# Stepwise replacements in a minibinder against a helix-turn-helix domain

The target was a helix-turn-helix domain from Pseudomonadota.

Target sequence: MDLQAIFTTRFKQARKAKKLTQEQLGIAIGLDEFVASTRINRYEKGIHLPDLQTLARIAEILDVPPAFFFAEDVLAENILIFKMNNNEKKASMKTNPLQNKFSDLK

Starting binder sequence: MKKLLELELVKDELEELIEYFKEMRDEILEEGPDDPKNREDIEIISEIIEVLEEVMEAAKEEEQ

Structure prediction before any mutation:
């Protein structure tokens, strides 16, 4: 598998889904505004990959599990579905989660 | 809840990624888990592995 090509595809996909520019994403993860767009562009072009800690911050801002960035099309969709299902599970933990599981989706 | 796609379509990829990240975590563990940077990297890798393993389990449950 070509993890670099997969990463750049998923990275751009997730950034565009959140409607963030490269500069906005860089600022959101804590980069200096003067280097933000350049650093993010290098990640999207595959010039270098972020380290794991930077990746975790990117994943948090883009609202995807970090695993998403390494998955091809079908698995990537499954990971997002899994995260969506887990968010509903976590949201219902303050109430009775067994009563709310799956019953509200048609 | 959206139904997860069939396990057959993703099983080989899941196994390859899980092994890849487990090997990465093992290498960092050999460097020393007392280093705070390595500890954070191990936690991030462990989350990645956990998500991949849980996706595999969920797909198995939907296929029976």
């Amino acid at each position: 598998m070509d993890l670099q090509a997969i990463f750049t595809t998923r990275f751009k996909q997730a950034r565009k889904a959140k409607k963030l520019t490269q500069e906005q994403l860089g600022i959101a993860i804590g980069l200096d505004e003067f280097v933000a767009s350049t650093r993010i562009n290098r990640y999207e072009k595959g010039i270098h990959l972020p380290d794991l800690q930077t990746l975790a911050r990117i994943a948090e801002i883009l609202d995807v599990p970090p695993a998403f960035f390494f998955a091809e099309d079908v698995l990537a969709e499954n990971i997002l579905i899994f995260k969506m299902n887990n968010n509903e599970k976590k949201a219902s933990m303050k109430t009775n989660p067994l009563q709310n599981k799956f019953s509200d989706l048609k | 809840m959206k139904k997860l796609l069939e396990l057959e379509l993703v099983k080989d990829e899941l196994e390859e990624l899980i092994e890849y990240f487990k090997e990465m975590r093992d290498e960092i563990l050999e460097e020393g888990p007392d280093d705070p940077k390595n500890r954070e990297d191990i936690e991030i890798i462990s989350e990645i592995i956990e998500v991949l393993e849980e996706v595999m389990e969920a797909a198995k449950e939907e296929e029976q």

Every structure and binding outcome described here was predicted by computation, and nothing was measured.

## Round 1: E47P, L52P, E54D, V55M

Replacing E to P at position 47, L to P at 52, E to D at 54 and V to M at 55 gave a large predicted loss. Neither proline held a target contact, whereas binder L52 had rested on target A67. Binder M55 added target N78 to its partners I79 and F82, and D54 stayed on F82. Proline lacks a backbone NH, so two of them probably strained the binder's second helix. The starting sequence remained the working design.

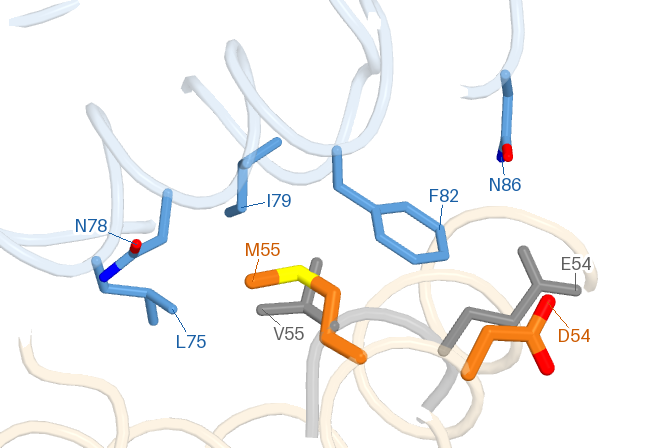
V to M at 55 and E to D at 54 beside target N78, I79 and F82, with old side chains gray, new ones orange and target residues blue. These views use one predicted model apiece and draw its polar contacts as dashes; the discussion ignores those that don't recur across predictions.

## Round 2: L4V, L17I

With L to V at position 4 and L to I at 17, predicted affinity was lower. In the binder's first helix, L4 had lain against target N78 and I81, which the shorter valine no longer held. Binder I17 still met target M1 and F70, making position 4 the likelier cause. Neither replacement was kept.

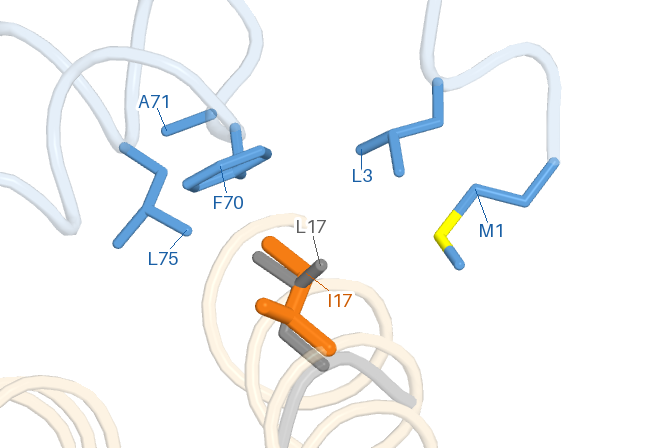
L to I at 17 near target M1, L3 and F70.

## Round 3: L17F, Y20F, E47A, E54D

The variant with L to F at position 17, Y to F at 20, E to A at 47 and E to D at 54 ranked far lower. Binder F17 left target M1 and lay against F70, A71 and L75, while F20 only grazed target L3. Binder V10 and E13 lost target L75, and E13 lost its hydrogen bond to the target E72 backbone. The ring at 17 may have displaced these neighbors, although it was not tested alone. The working design was unchanged.

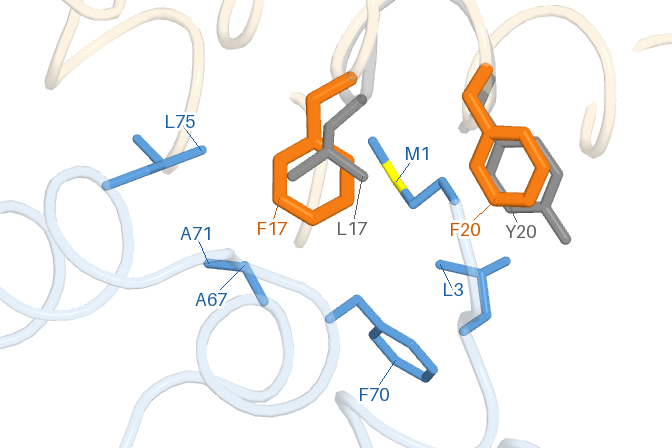
L to F at 17 and Y to F at 20 among target M1, L3, F70 and L75.

## Round 4: E40K, A58I

Replacing E to K at position 40 and A to I at 58, both in the second helix, produced a predicted gain. Binder K40 stayed against target Q53 without the glutamate's hydrogen bond. Binder A58 had made no lasting contact, but I58 reached target F82. Binder V51 also met F82, while V55 lost target I79. Better nonpolar cover of the F82 ring could explain the gain, though the replacements were not separated. Both entered the working design.

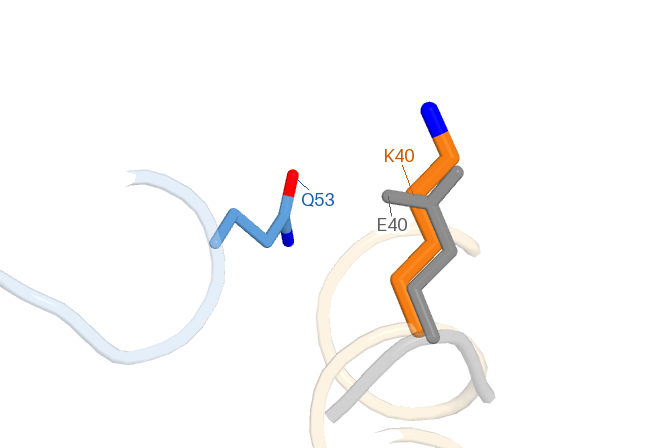
E to K at 40 beside target Q53.

## Round 5: M1S, Y20H, L52Y, V55M

With M to S at position 1, Y to H at 20, L to Y at 52 and V to M at 55, the binder was predicted to bind better. Binder L52 had touched only target A67, whereas Y52 also reached L75 and I79 and hydrogen-bonded to the A67 backbone. Binder M55 extended from target F82 to L75, N78 and I79. These larger side chains plausibly filled the mostly nonpolar surface more completely.

At the binder's N-terminus, S1 gave up the methionine's contact with target N85 and added a hydrogen bond to E88. Binder H20 stayed on target L3. All four replacements were carried forward.

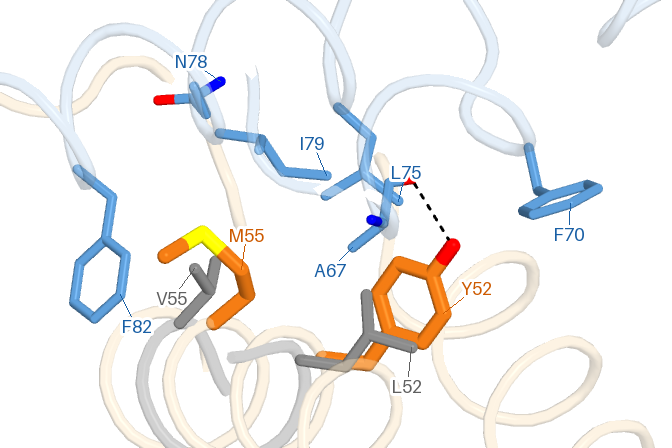
L to Y at 52 and V to M at 55 against target A67, L75, I79 and F82.

## Round 6: L5H, L14Y, K37H, K40A

A large predicted loss followed L to H at position 5, L to Y at 14, K to H at 37 and K to A at 40. Binder H5 lost the leucine's backbone hydrogen bond to target N78, and binder K2 left target I81 and M84. Binder Y14 still met target L75, A40 still met Q53, and H37 gained hydrogen bonds to Q53. The tyrosine may have been too bulky beside L75, but the contacts did not clearly explain so large a drop. The variant was discarded.

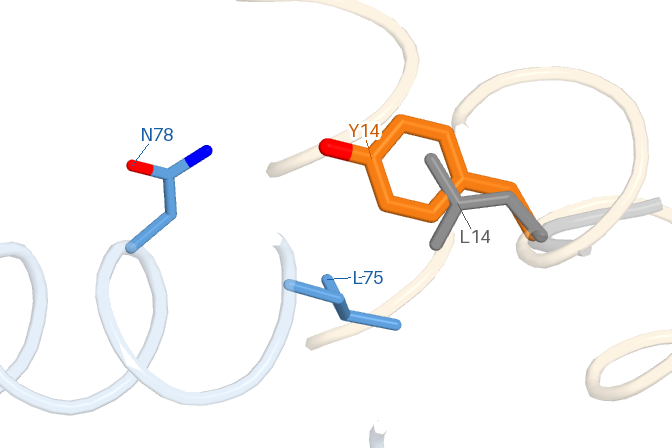
L to Y at 14 near target L75 and N78, with the old binder laid onto the new pose.

## Round 7: L29I, I45L

Replacing L to I at position 29 and I to L at 45 left predicted affinity about the same. Binder position 29 held no target contact with either residue, and either isomer at 45 lay against target L52, consistent with a site needing only an aliphatic partner. The working design stood.

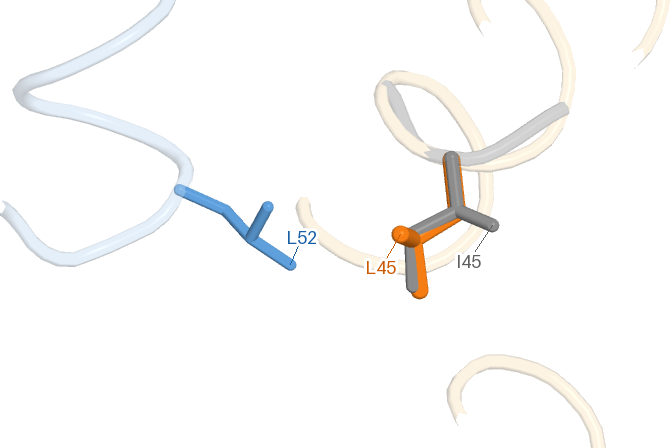
I to L at 45 beside target L52.

## Round 8: E6Q, L17I

The pair E to Q at position 6 and L to I at 17 ranked about level with the working design and was not adopted. Binder Q6, like the glutamate, only brushed target V74. Binder I17 kept target M1 and traded F70 for L3. This tolerance of isoleucine supported position 4 as the source of the predicted loss in round 2.

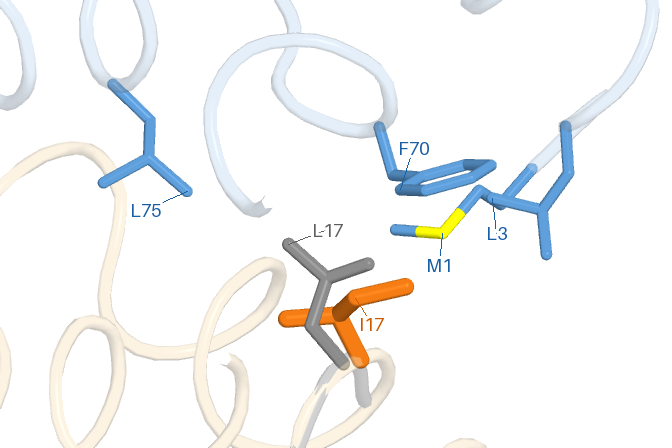
L to I at 17 among target M1, L3 and F70.

## Round 9: S1D, I44M, E47Q, E54D

With S to D at position 1, I to M at 44, E to Q at 47 and E to D at 54, the binder was predicted to bind worse. Binder D1 lost the serine's hydrogen bonds to target E88 and set a negative charge beside it, a probable source of repulsion. Binder M44 kept target L52 and A56 and exchanged Q53 for L55 and P66. Binder Q47 lost a marginal contact with target P66, and D54 remained on F82. None was retained.

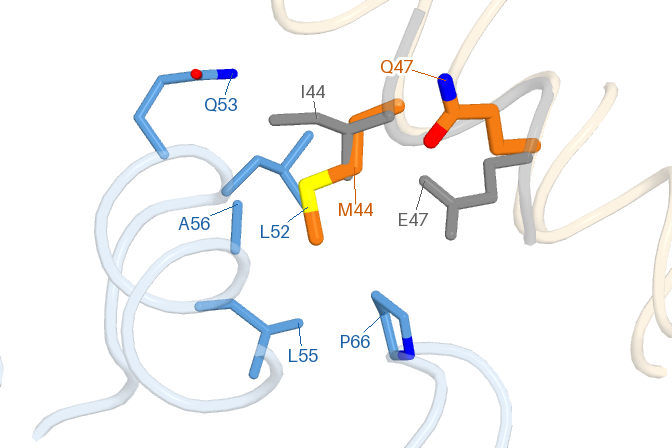
I to M at 44 and E to Q at 47 near target L52, A56 and P66.

## Round 10: K3F, Y52L

Predicted affinity was lower after K to F at position 3 and Y to L at 52. Binder L52 kept target A67 but lost the tyrosine's hydrogen bond and its reach to L75 and I79. Binder K3 had only skimmed target I81, whereas F3 lay on N78, I81 and F82, and binder K2 left target I81 and M84. The new contacts apparently did not make up for removing the ring at 52, and the working design was kept.

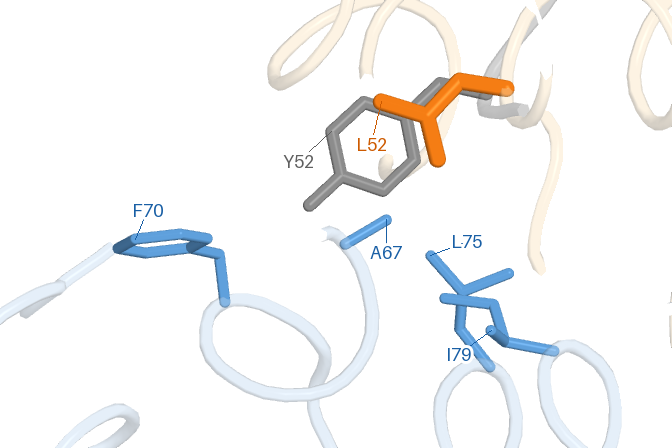
Y to L at 52 beside target A67, L75 and I79.

## Round 11: Y52F, E54V

Replacing Y to F at position 52 and E to V at 54 gave no clear predicted change. Binder F52 lacked the hydrogen bond but still covered target A67, L75 and I79, and V54 stayed on target F82. Together with round 10, this suggested that the ring at 52 mattered more than its hydroxyl. Neither replacement was carried forward.

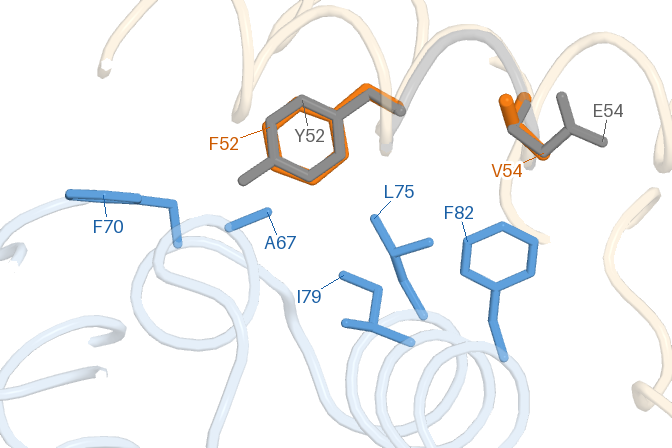
Y to F at 52 and E to V at 54 near target A67, I79 and F82.

## Round 12: S1H, K2D

The variant with S to H at position 1 and K to D at 2 ranked lower and was dropped. Binder S1 had hydrogen-bonded to target E88, and K2 had lain along target I81 and M84 with a backbone hydrogen bond to N85. Neither new residue held a contact. Aspartate lacks lysine's long aliphatic stem, which may have loosened this end of the binder.

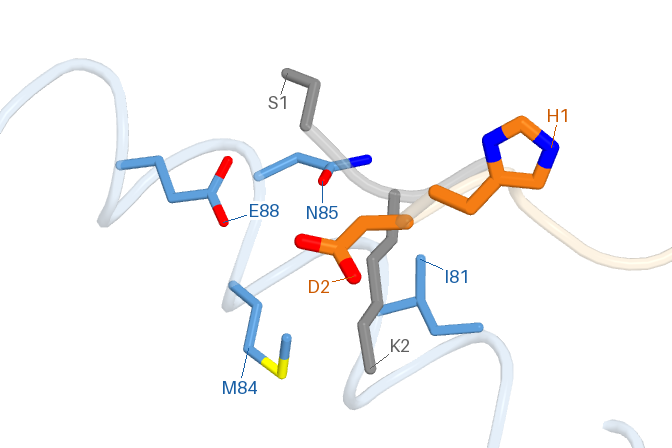
S to H at 1 and K to D at 2 near target I81, M84, N85 and E88.

## Round 13: S1L, K3M

Replacing S to L at position 1 and K to M at 3 brought a predicted loss. Binder L1, which has no hydroxyl, lost target E88, and K2 lost target I81, M84 and N85. Binder M3 settled on target I81 and E13 met target M1, apparently too little to compensate. The working design stayed as it was.

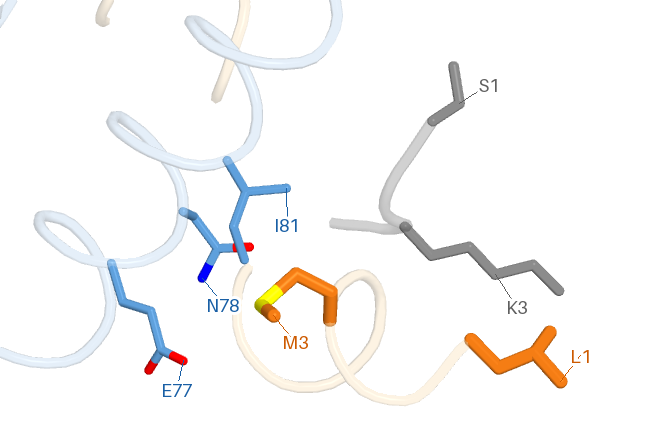
S to L at 1 and K to M at 3 with target E77, N78 and I81, the old binder laid onto the new pose.

## Round 14: L7S, V51K

With L to S at position 7 and V to K at 51, predicted affinity was essentially unchanged. Binder S7 lost the leucine's contact with target N78. Binder K51 kept target A67 and swapped I79 for P65, perhaps using its stem as a nonpolar surface. Binder K2 again left target I81 and M84, so those contacts were apparently not decisive alone. The variant was not adopted.

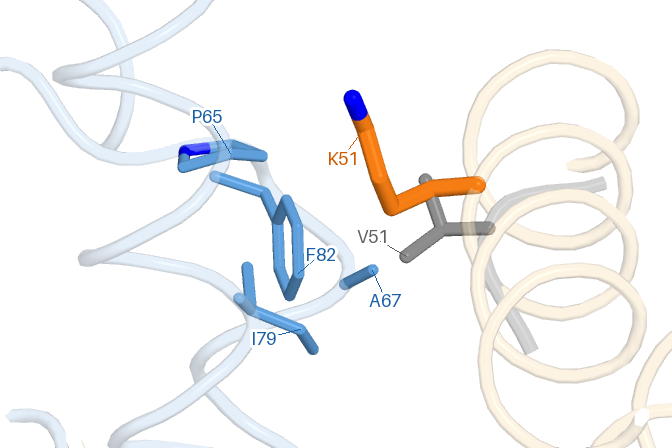
V to K at 51 near target P65, A67 and I79.

## Round 15: L4M, E13G, E16R, I45L

The combination of L to M at position 4, E to G at 13, E to R at 16 and I to L at 45 ranked about the same and was not kept. Binder M4 lost target N78, I81 and F82. Binder G13 lost target L75 and the hydrogen bond to the E72 backbone, but also removed a like charge beside E72. Binder R16 and L45 kept target M1 and L52, respectively. Relief of repulsion may have offset some losses, though the contacts did not fully explain the result.

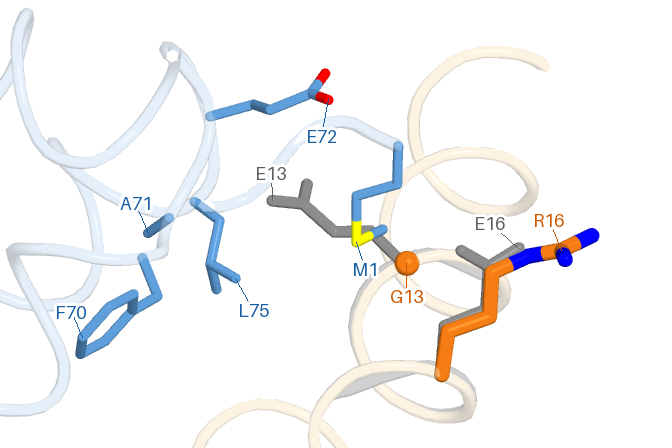
E to G at 13 and E to R at 16 near target M1, E72 and L75.

## Round 16: K3F, E6M, I44V, I45L

After K to F at position 3, E to M at 6, I to V at 44 and I to L at 45, predicted affinity was higher. Binder positions 3 and 6 had made only glancing contacts. Now F3 lay against target F102, S103 and K106, and M6 against target V74 and L105. Binder L7 and V10 also met target F102, while K2 left I81 and M84.

The smaller binder V44 gave up target Q53 and A56 but, like L45, stayed on target L52. Nonpolar contact with the target's C-terminal segment plausibly drove the gain. No single replacement could be credited, and F3 had occupied a different site in round 10. All four entered the working design.

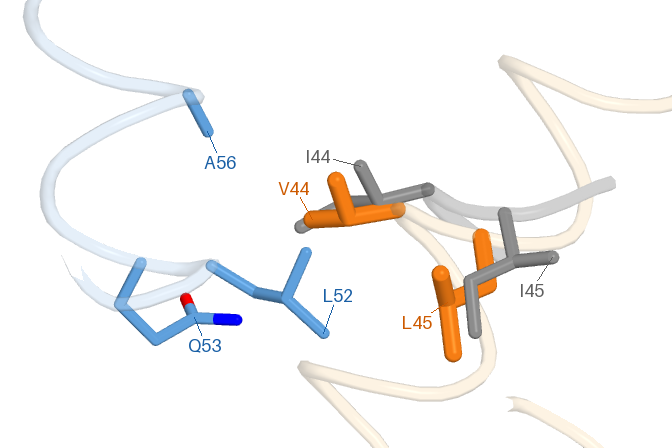
I to V at 44 and I to L at 45 near target L52, Q53 and A56.

## The final design

The best design combined the replacements from rounds 4, 5 and 16. It ranked far higher than the start, and its interface was predicted with confidence.

Final binder sequence: SKFLLMLELVKDELEELIEHFKEMRDEILEEGPDDPKNRKDIEVLSEIIEVYEEMMEIAKEEEQ

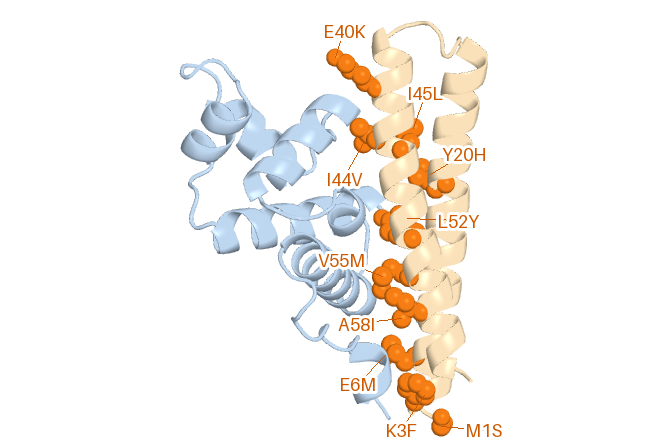
The whole final complex, with the target pale blue, the binder pale orange and side chains differing from the start as orange spheres.

## What the predictions favor

The predictions favored broad nonpolar coverage by both binder helices. At the center, they favored an aromatic ring at binder position 52 over target A67 and I79, and a long, flexible M55 across target L75, N78, I79 and F82. Hydrophobic residues at binder positions 3, 6, 7, 10 and 58 suited the region around target V74, F102 and L105. Aliphatic side chains suited binder position 14 against target L75, 17 against M1 and F70, 44 and 45 against L52, and 48 against P66 and A67. Polar binder residues E13, K40 and D41 supplied hydrogen bonds to the target E72 backbone and to Q53.

Lower-ranking variants carried prolines in the second helix, leucine in place of the ring at 52, aromatic rings at 14 or 17, aspartate at 54, or an acidic residue at 1 or 2, near target E88. These are features to avoid provisionally, since each was tried only alongside other replacements.